The target was a gammaproteobacterial protein containing an organic solvent tolerance-like N-terminal domain, and the binder was a 68-residue minibinder.

Target sequence, possibly one domain of the protein: MKNILFLLSFISFYSFATTAINISNEDLYIESNKIEILKEKNEIHFLGNLKIANNYMRISAEKAEYNSKNKILNIVGNNAEIISNSSDSNFTGHAKKIIVYNNNSIELSGDAYLENDGIKFKSSSIRFNQKDGRILN

Starting binder: MEDRISLSELFDKYDDTDETVVLVINPNGKVTVLNIDFRKKIKLDDPEIVKLLKELYILLFSPPDKDQ

The predicted pose of the binder on its target:
Amino acid sequence: MKNILFLLSFISFYSFATTAINISNEDLYIESNKIEILKEKNEIHFLGNLKIANNYMRISAEKAEYNSKNKILNIVGNNAEIISNSSDSNFTGHAKKIIVYNNNSIELSGDAYLENDGIKFKSSSIRFNQKDGRILN
Amino acid sequence: MEDRISLSELFDKYDDTDETVVLVINPNGKVTVLNIDFRKKIKLDDPEIVKLLKELYILLFSPPDKDQ
Repeated sequence: MKNILFLLSFISFYSFATTAINISNEDLYIESNKIEILKEKNEIHFLGNLKIANNYMRISAEKAEYNSKNKILNIVGNNAEIISNSSDSNFTGHAKKIIVYNNNSIELSGDAYLENDGIKFKSSSIRFNQKDGRILN
Repeated sequence: MEDRISLSELFDKYDDTDETVVLVINPNGKVTVLNIDFRKKIKLDDPEIVKLLKELYILLFSPPDKDQ
């Protein structure tokens, strides 16, 4: 245990330089324990403690997979959560799976919950507009 | 004039117990990979990888439609 503490101290010193990183208002941030880019399959896999953010939206989950063939991002968690806060709308959602489609829609699948401007929705599945949280059929 | 958001303000804490990989993707699909092992840089300049990351950017950061 003592040597492990000493090792963490060294990591902390060098981490100071990286923790001051600011992202641009136009940047997309993704963090996970592991990121695998499968060039041959045109897939990106995010494995463990997934966090996605930009200047208005945040997603937390266990893992995700992007496939370029269908252009769908599948996000899975022991609740996958999404929060969006903009000047025009605010929404919060969670489910077992979040599916981001290439048509500005998001689906919450599995014990789905969505709260938009204080109105709460629960279903096995909820699809909504990615930009404003308006529920879609 | 500065349009920047601190990552520490977006999340309570980074996971520092494992090797964590961070991607910051700009609108052109270019990335800076922040890896704890700063002796090794992951090169994401491959055009096929840049294309994949730009697709992901567009999917998650849909800009307003201007022409329709």

The site consisted of an exposed strand edge around target L28 to S32 and an adjoining hydrophobic surface that included I44, F46, Y66 and L73. The binder's second strand paired with the edge, while its second helix covered the surface. All structures, and all gains, losses and neutral effects described here, were computed rather than measured. Each mutant was compared with the template, the best design up to that point, and every replacement was in the binder.

The first mutant was T20H+L56N. T20 had touched target E31, and L56 had lain among target I30, F46, Y66 and L73. The predicted effect was strongly negative, and no reliable binding arrangement emerged. A polar amide in that hydrophobic pocket was the likely cause, although the histidine may have contributed.

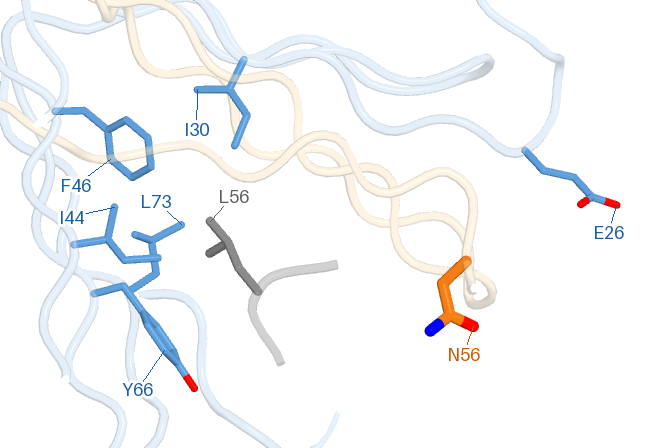
L56N overlaid on the earlier pose near target I30, F46, Y66 and L73, with the old side chain gray, the new one orange and target residues blue. These views use one predicted model apiece and draw its polar contacts as dashes; the text counts only contacts that most of the models share.

In I5L+S62Y, the isoleucine had shared a backbone hydrogen bond with target I23 and touched N55, while the serine had bonded to target N104. The pair had a negative predicted effect. The binder shifted, L5 paired with target N22, and Y62 found no stable partner. Either the changed strand pairing or the lost serine bond could have been responsible.

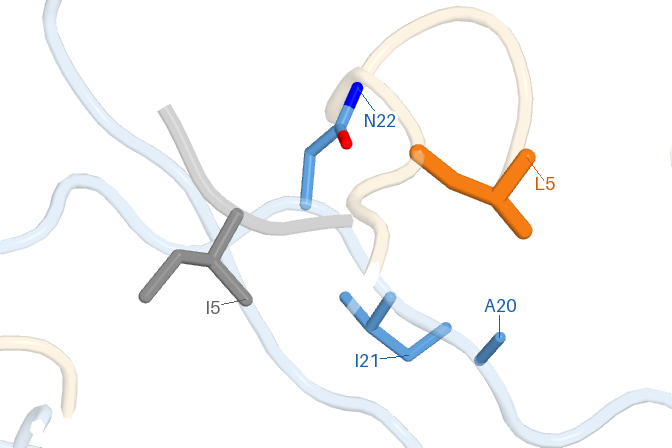
I5L beside target A20, I21 and N22, with the old binder overlaid on the new pose.

D15T altered a loop residue with no persistent target contact. Its predicted effect was neutral. T15 also stayed clear of the target, and although the binder's N-terminal segment lost contacts around target N22 and I23, binder L7 reached target I37. The template was kept.

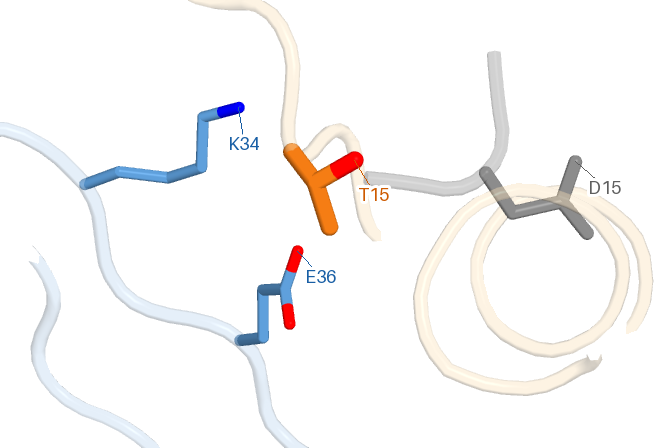
D15T near target K34 and E36, with the old binder overlaid on the new pose.

D3N replaced an aspartate whose backbone had bonded to target N25. The predicted effect was positive, and this mutant became the template. The N-terminal segment now followed another stretch of the target: N3 bonded to the backbone of target K39 and to E40, and binder R4 formed a salt bridge with target E36. Removing a negative charge plausibly made this acidic neighborhood more accommodating.

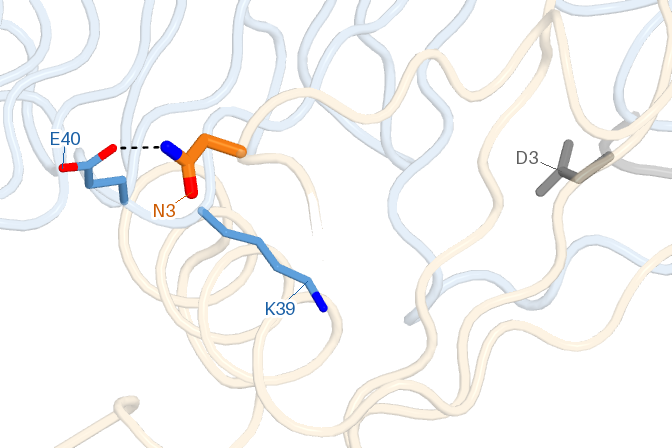
D3N beside target K39 and E40, with the old binder overlaid on the new pose.

L7I+L23V changed two leucines that both rested against target I35, with their backbones bonded to target I35 and I30, respectively. A strongly negative effect was predicted. Both backbone bonds survived, and I7 added target I37, while V23 no longer reached I35. The contacts alone did not explain so large a loss.

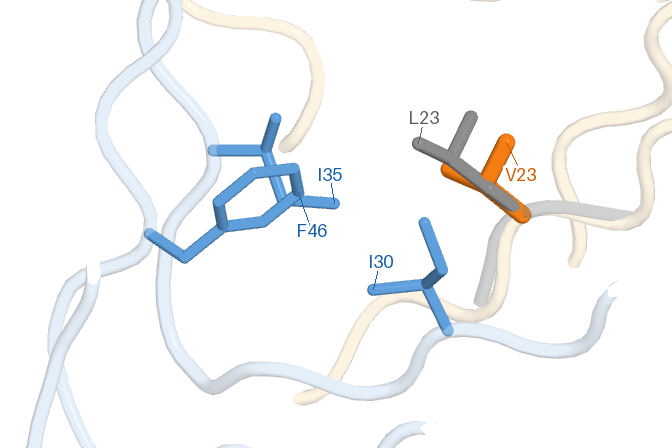
L23V near target I30, I35 and F46.

L23V appeared again in I5V+L23V+I25V. Binder I5 had paired with target I37 and touched K39, and I25 had paired with and leaned on target L28. This time the predicted effect was positive, and all three replacements were carried forward. The valines kept their backbone bonds, V5 touched target I37, and V23 and V25 gave up side-chain contacts. Valine's preference for strands may have helped. The result also cast suspicion on L7I in the preceding mutant, since β-branched residues tend to fit helices poorly.

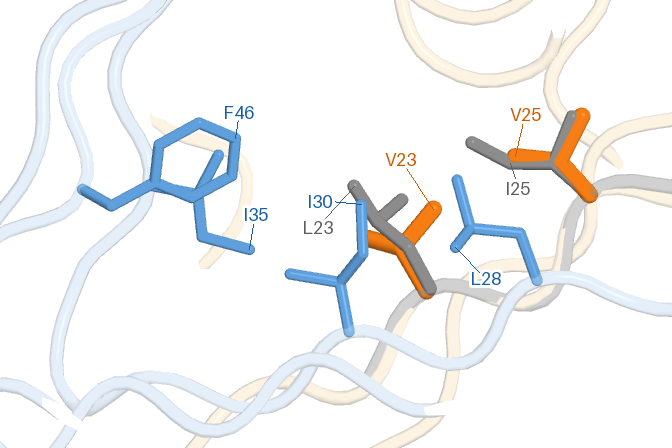
L23V and I25V near target L28, I30, I35 and F46.

I49W enlarged a helix residue that had lain against target I37 and K39. The predicted effect proved negative. Tryptophan spread across target I35, E36, I37 and I44, but binder S8 lost its bond to the backbone of target N33. The large ring may have crowded the interface.

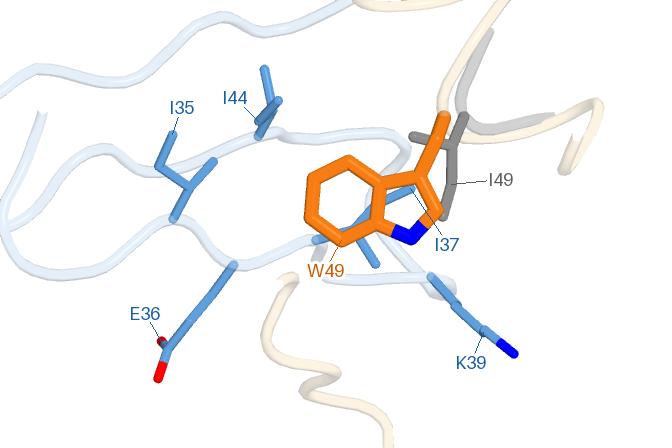
I49W among target I35, E36, I37, K39 and I44.

Next came T20I+V24I+K51P. T20 had touched target E31 and bonded to N33, V24 had met target I23 and D27, and K51 had only grazed target S68. Together they had a strongly negative predicted effect. I24 retained the valine's partners, but I20 could not bond to N33, and P51 made no lasting contact. Proline, which lacks a backbone NH, probably disturbed the second helix.

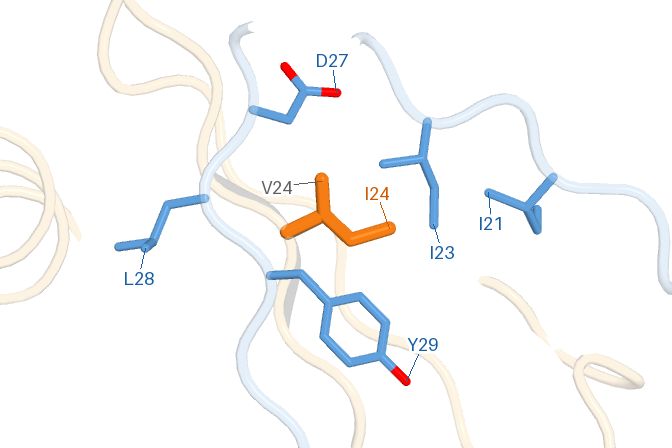
V24I near target I21, I23, D27 and Y29.

In V22L+D46G, the valine had contacted target Y29 and E31, and the aspartate had formed a salt bridge with target K39. The prediction was strongly negative, with no dependable placement of the binder. Leucine may have suited the strand less well, while glycine removed a charge partner and could have loosened the loop.

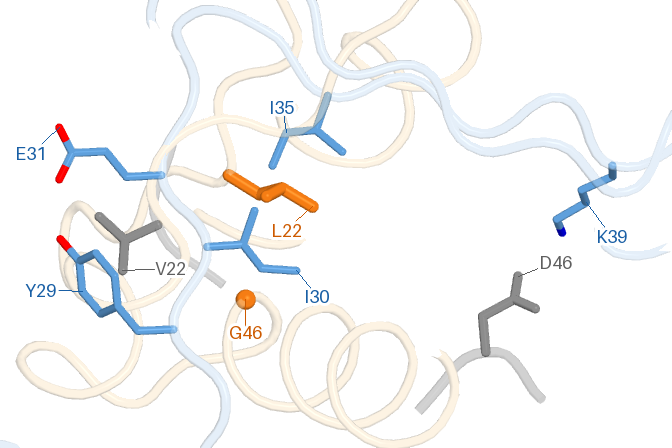
V22L and D46G overlaid on the earlier pose near target Y29, E31 and K39.

E19P+L56I+Y57F involved a glutamate that brushed target N33, a leucine against target F46, Y66 and L73, and a tyrosine that bonded to the backbone of target E26 and touched D27 and L28. The predicted effect was negative. P19 remained peripheral, I56 lost L73, and F57 kept only L28. Poorer pocket filling and the missing hydroxyl were both plausible causes.

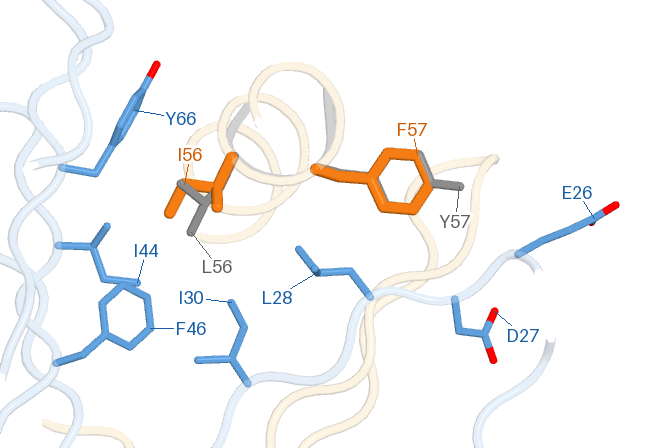
L56I and Y57F near target E26, L28, F46 and Y66.

E55S shortened a residue that had hydrogen-bonded to target Y66 and S68 and formed a salt bridge with K71. The effect was predicted to be neutral, so the template stood. Serine kept only the interactions with Y66, suggesting that the others contributed little.

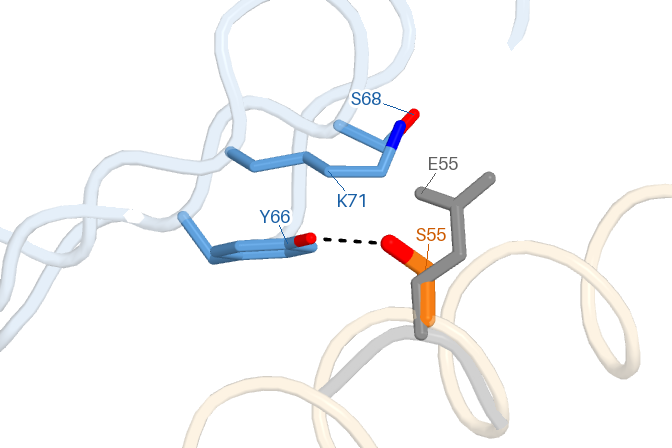
E55S beside target Y66, S68 and K71.

In S8Y+T20L+E48D, both S8 and T20 had bonded to target N33, and E48 had formed a salt bridge with target K39. The predicted effect was strongly negative. Y8 touched target K34, L20 touched E31 and S32, and the shorter D48 met K39 without the bridge. The new packing apparently could not make up for the lost polar interactions.

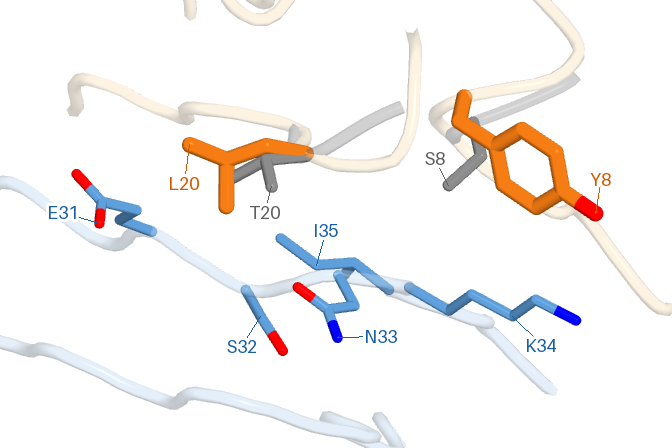
T20L and S8Y near target E31, S32, N33 and K34.

R4K+L7V+L60F changed the arginine bridging to target E36, the leucine paired with target I35, and a leucine surrounded by target L28, I52, M57 and L73. The combination gave a strongly negative prediction. K4 kept the bridge, V7 added target I37, and F60 extended to target I59 and V100, but binder S8 and T20 lost their bonds to target N33. A bulky F60 or a β-branched V7 may have strained the fit.

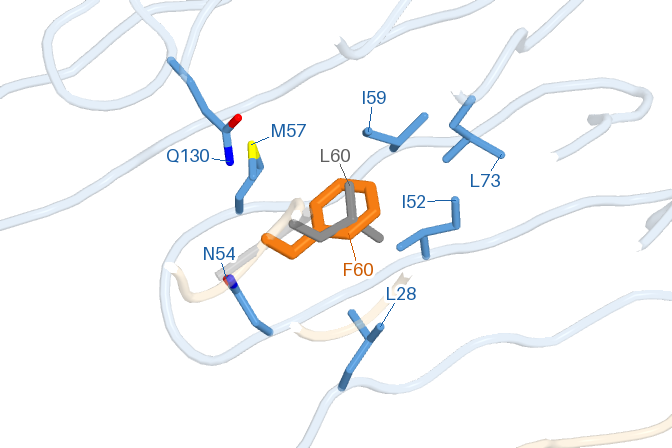
L60F among target L28, I52, M57, I59 and L73.

In L53F+F61Y, the leucine had touched only target I44, whereas the phenylalanine had met target D27, L28, N54 and Y56. The predicted effect was positive, and both replacements entered the template. F53 reached target I30, I37, I44 and F46, while Y61 retained only Y56. Better filling of the hydrophobic surface by F53 was the likelier explanation, though neither replacement was tested alone.

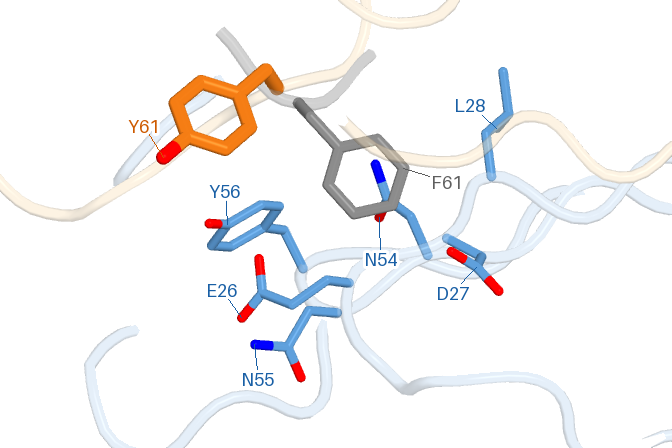
F61Y near target D27, L28, N54 and Y56.

The mutant L7V+P63L+Q68Y followed. L7 had contacted target I35 and I37, P63 had rested on target Y56, and Q68 had no regular partner. A negative effect was predicted. V7 lost I37, and neither L63 nor Y68 engaged the target consistently. This fitted a preference for leucine at position 7, although losing the proline may also have mattered.

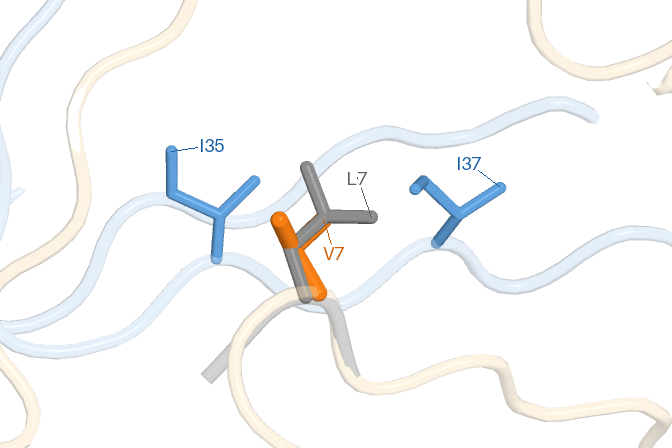
L7V beside target I35 and I37.

In E19L+V22E+F38V, E19 had lightly touched target N33, V22 had lain on target Y29, and F38 had covered target I21 and I23. The predicted effect was strongly negative. L19 remained marginal, V38 lost hold of the target, and E22 bonded to Y29 but sat close to target E31. Charge repulsion and lost hydrophobic contact probably both contributed.

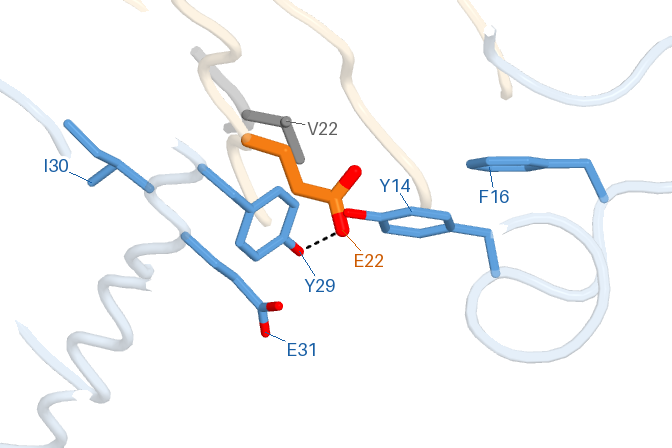
V22E near target Y29, I30 and E31.

E55S was then tested in the newer template, where the glutamate still engaged target Y66, S68 and K71. The predicted effect was again neutral, and the template was retained. S55 held on to Y66 alone, supporting the view that the salt bridge was dispensable.

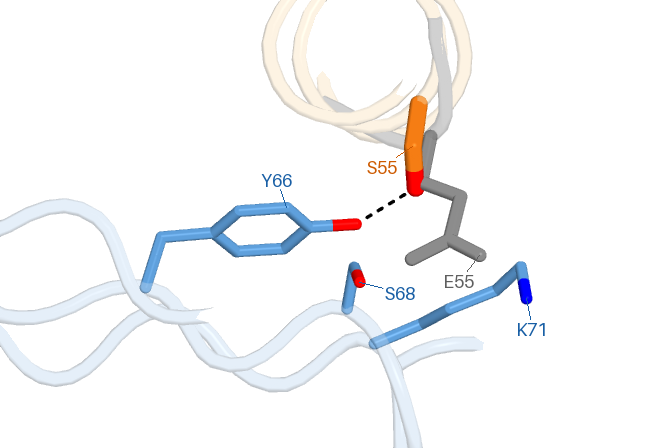
E55S in the newer template beside target Y66, S68 and K71.

V21I lengthened a strand residue that paired with target S32 and touched I35. The prediction was essentially unchanged, and the replacement was not adopted. Isoleucine preserved both interactions, so either β-branched side chain seemed to fit.

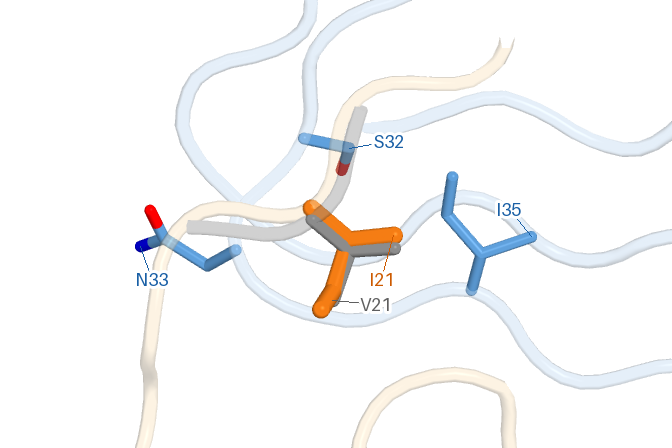
V21I near target S32, N33 and I35.

V22E+V23K+N26D introduced charges along the second strand, where V22 had touched target Y29, V23 had paired with target I30, and N26 had skimmed target D27. The predicted effect was strongly negative. The binder moved, none of the new residues held a target contact, and binder V21 lost its backbone bond to target S32. The charges were probably incompatible with this partly hydrophobic edge and its acidic neighbors.

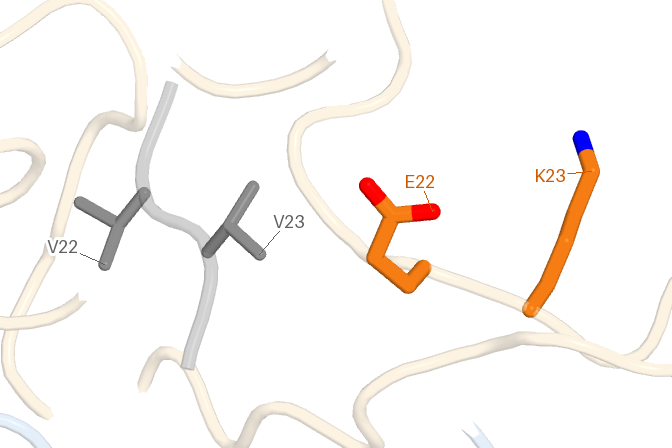
V22E and V23K, with the old binder overlaid on the new pose and no target residue close enough to be drawn.

The best design overall carried D3N+I5V+L23V+I25V+L53F+F61Y. It was predicted to be a large improvement on the starting binder, and its interface was modelled with confidence.

Final binder: MENRVSLSELFDKYDDTDETVVVVVNPNGKVTVLNIDFRKKIKLDDPEIVKLFKELYILLYSPPDKDQ

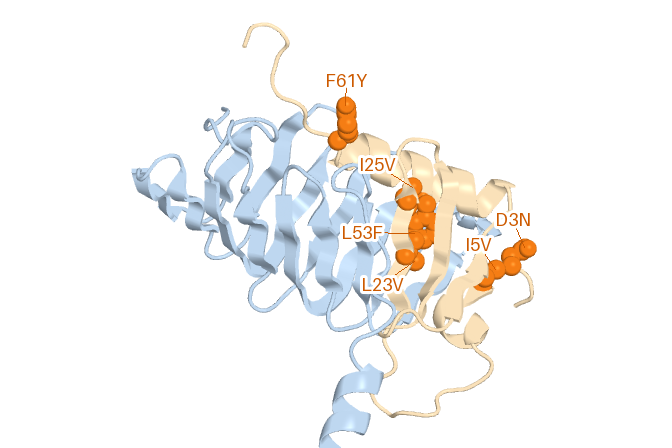
The final complex, with the target pale blue, the binder pale orange and the side chains that differ from the start shown as orange spheres.

The predictions favored a binder that paired its backbone with the target along two stretches: binder positions 21, 23 and 25 with target S32, I30 and L28, and positions 3, 5 and 7 with target K39, I37 and I35. Valine suited positions 5 and 21 to 25, neutral asparagine was preferred to aspartate at 3, and helical position 7 fared best with leucine. Over the hydrophobic surface, the favored set was isoleucine at 49, phenylalanine at 53 and leucine at 56 and 60, flanked by binder F38 and hydrogen-bonding Y57. Positions 15 and 55 tolerated small polar replacements.

The predictions disfavored tryptophan at 49, as well as mutants that placed charges in the pairing strand, a polar residue at 56 or proline within the second helix. Most of these preferences were inferred from combined replacements, and a more extensive set of contacts was not by itself a sign of better predicted binding.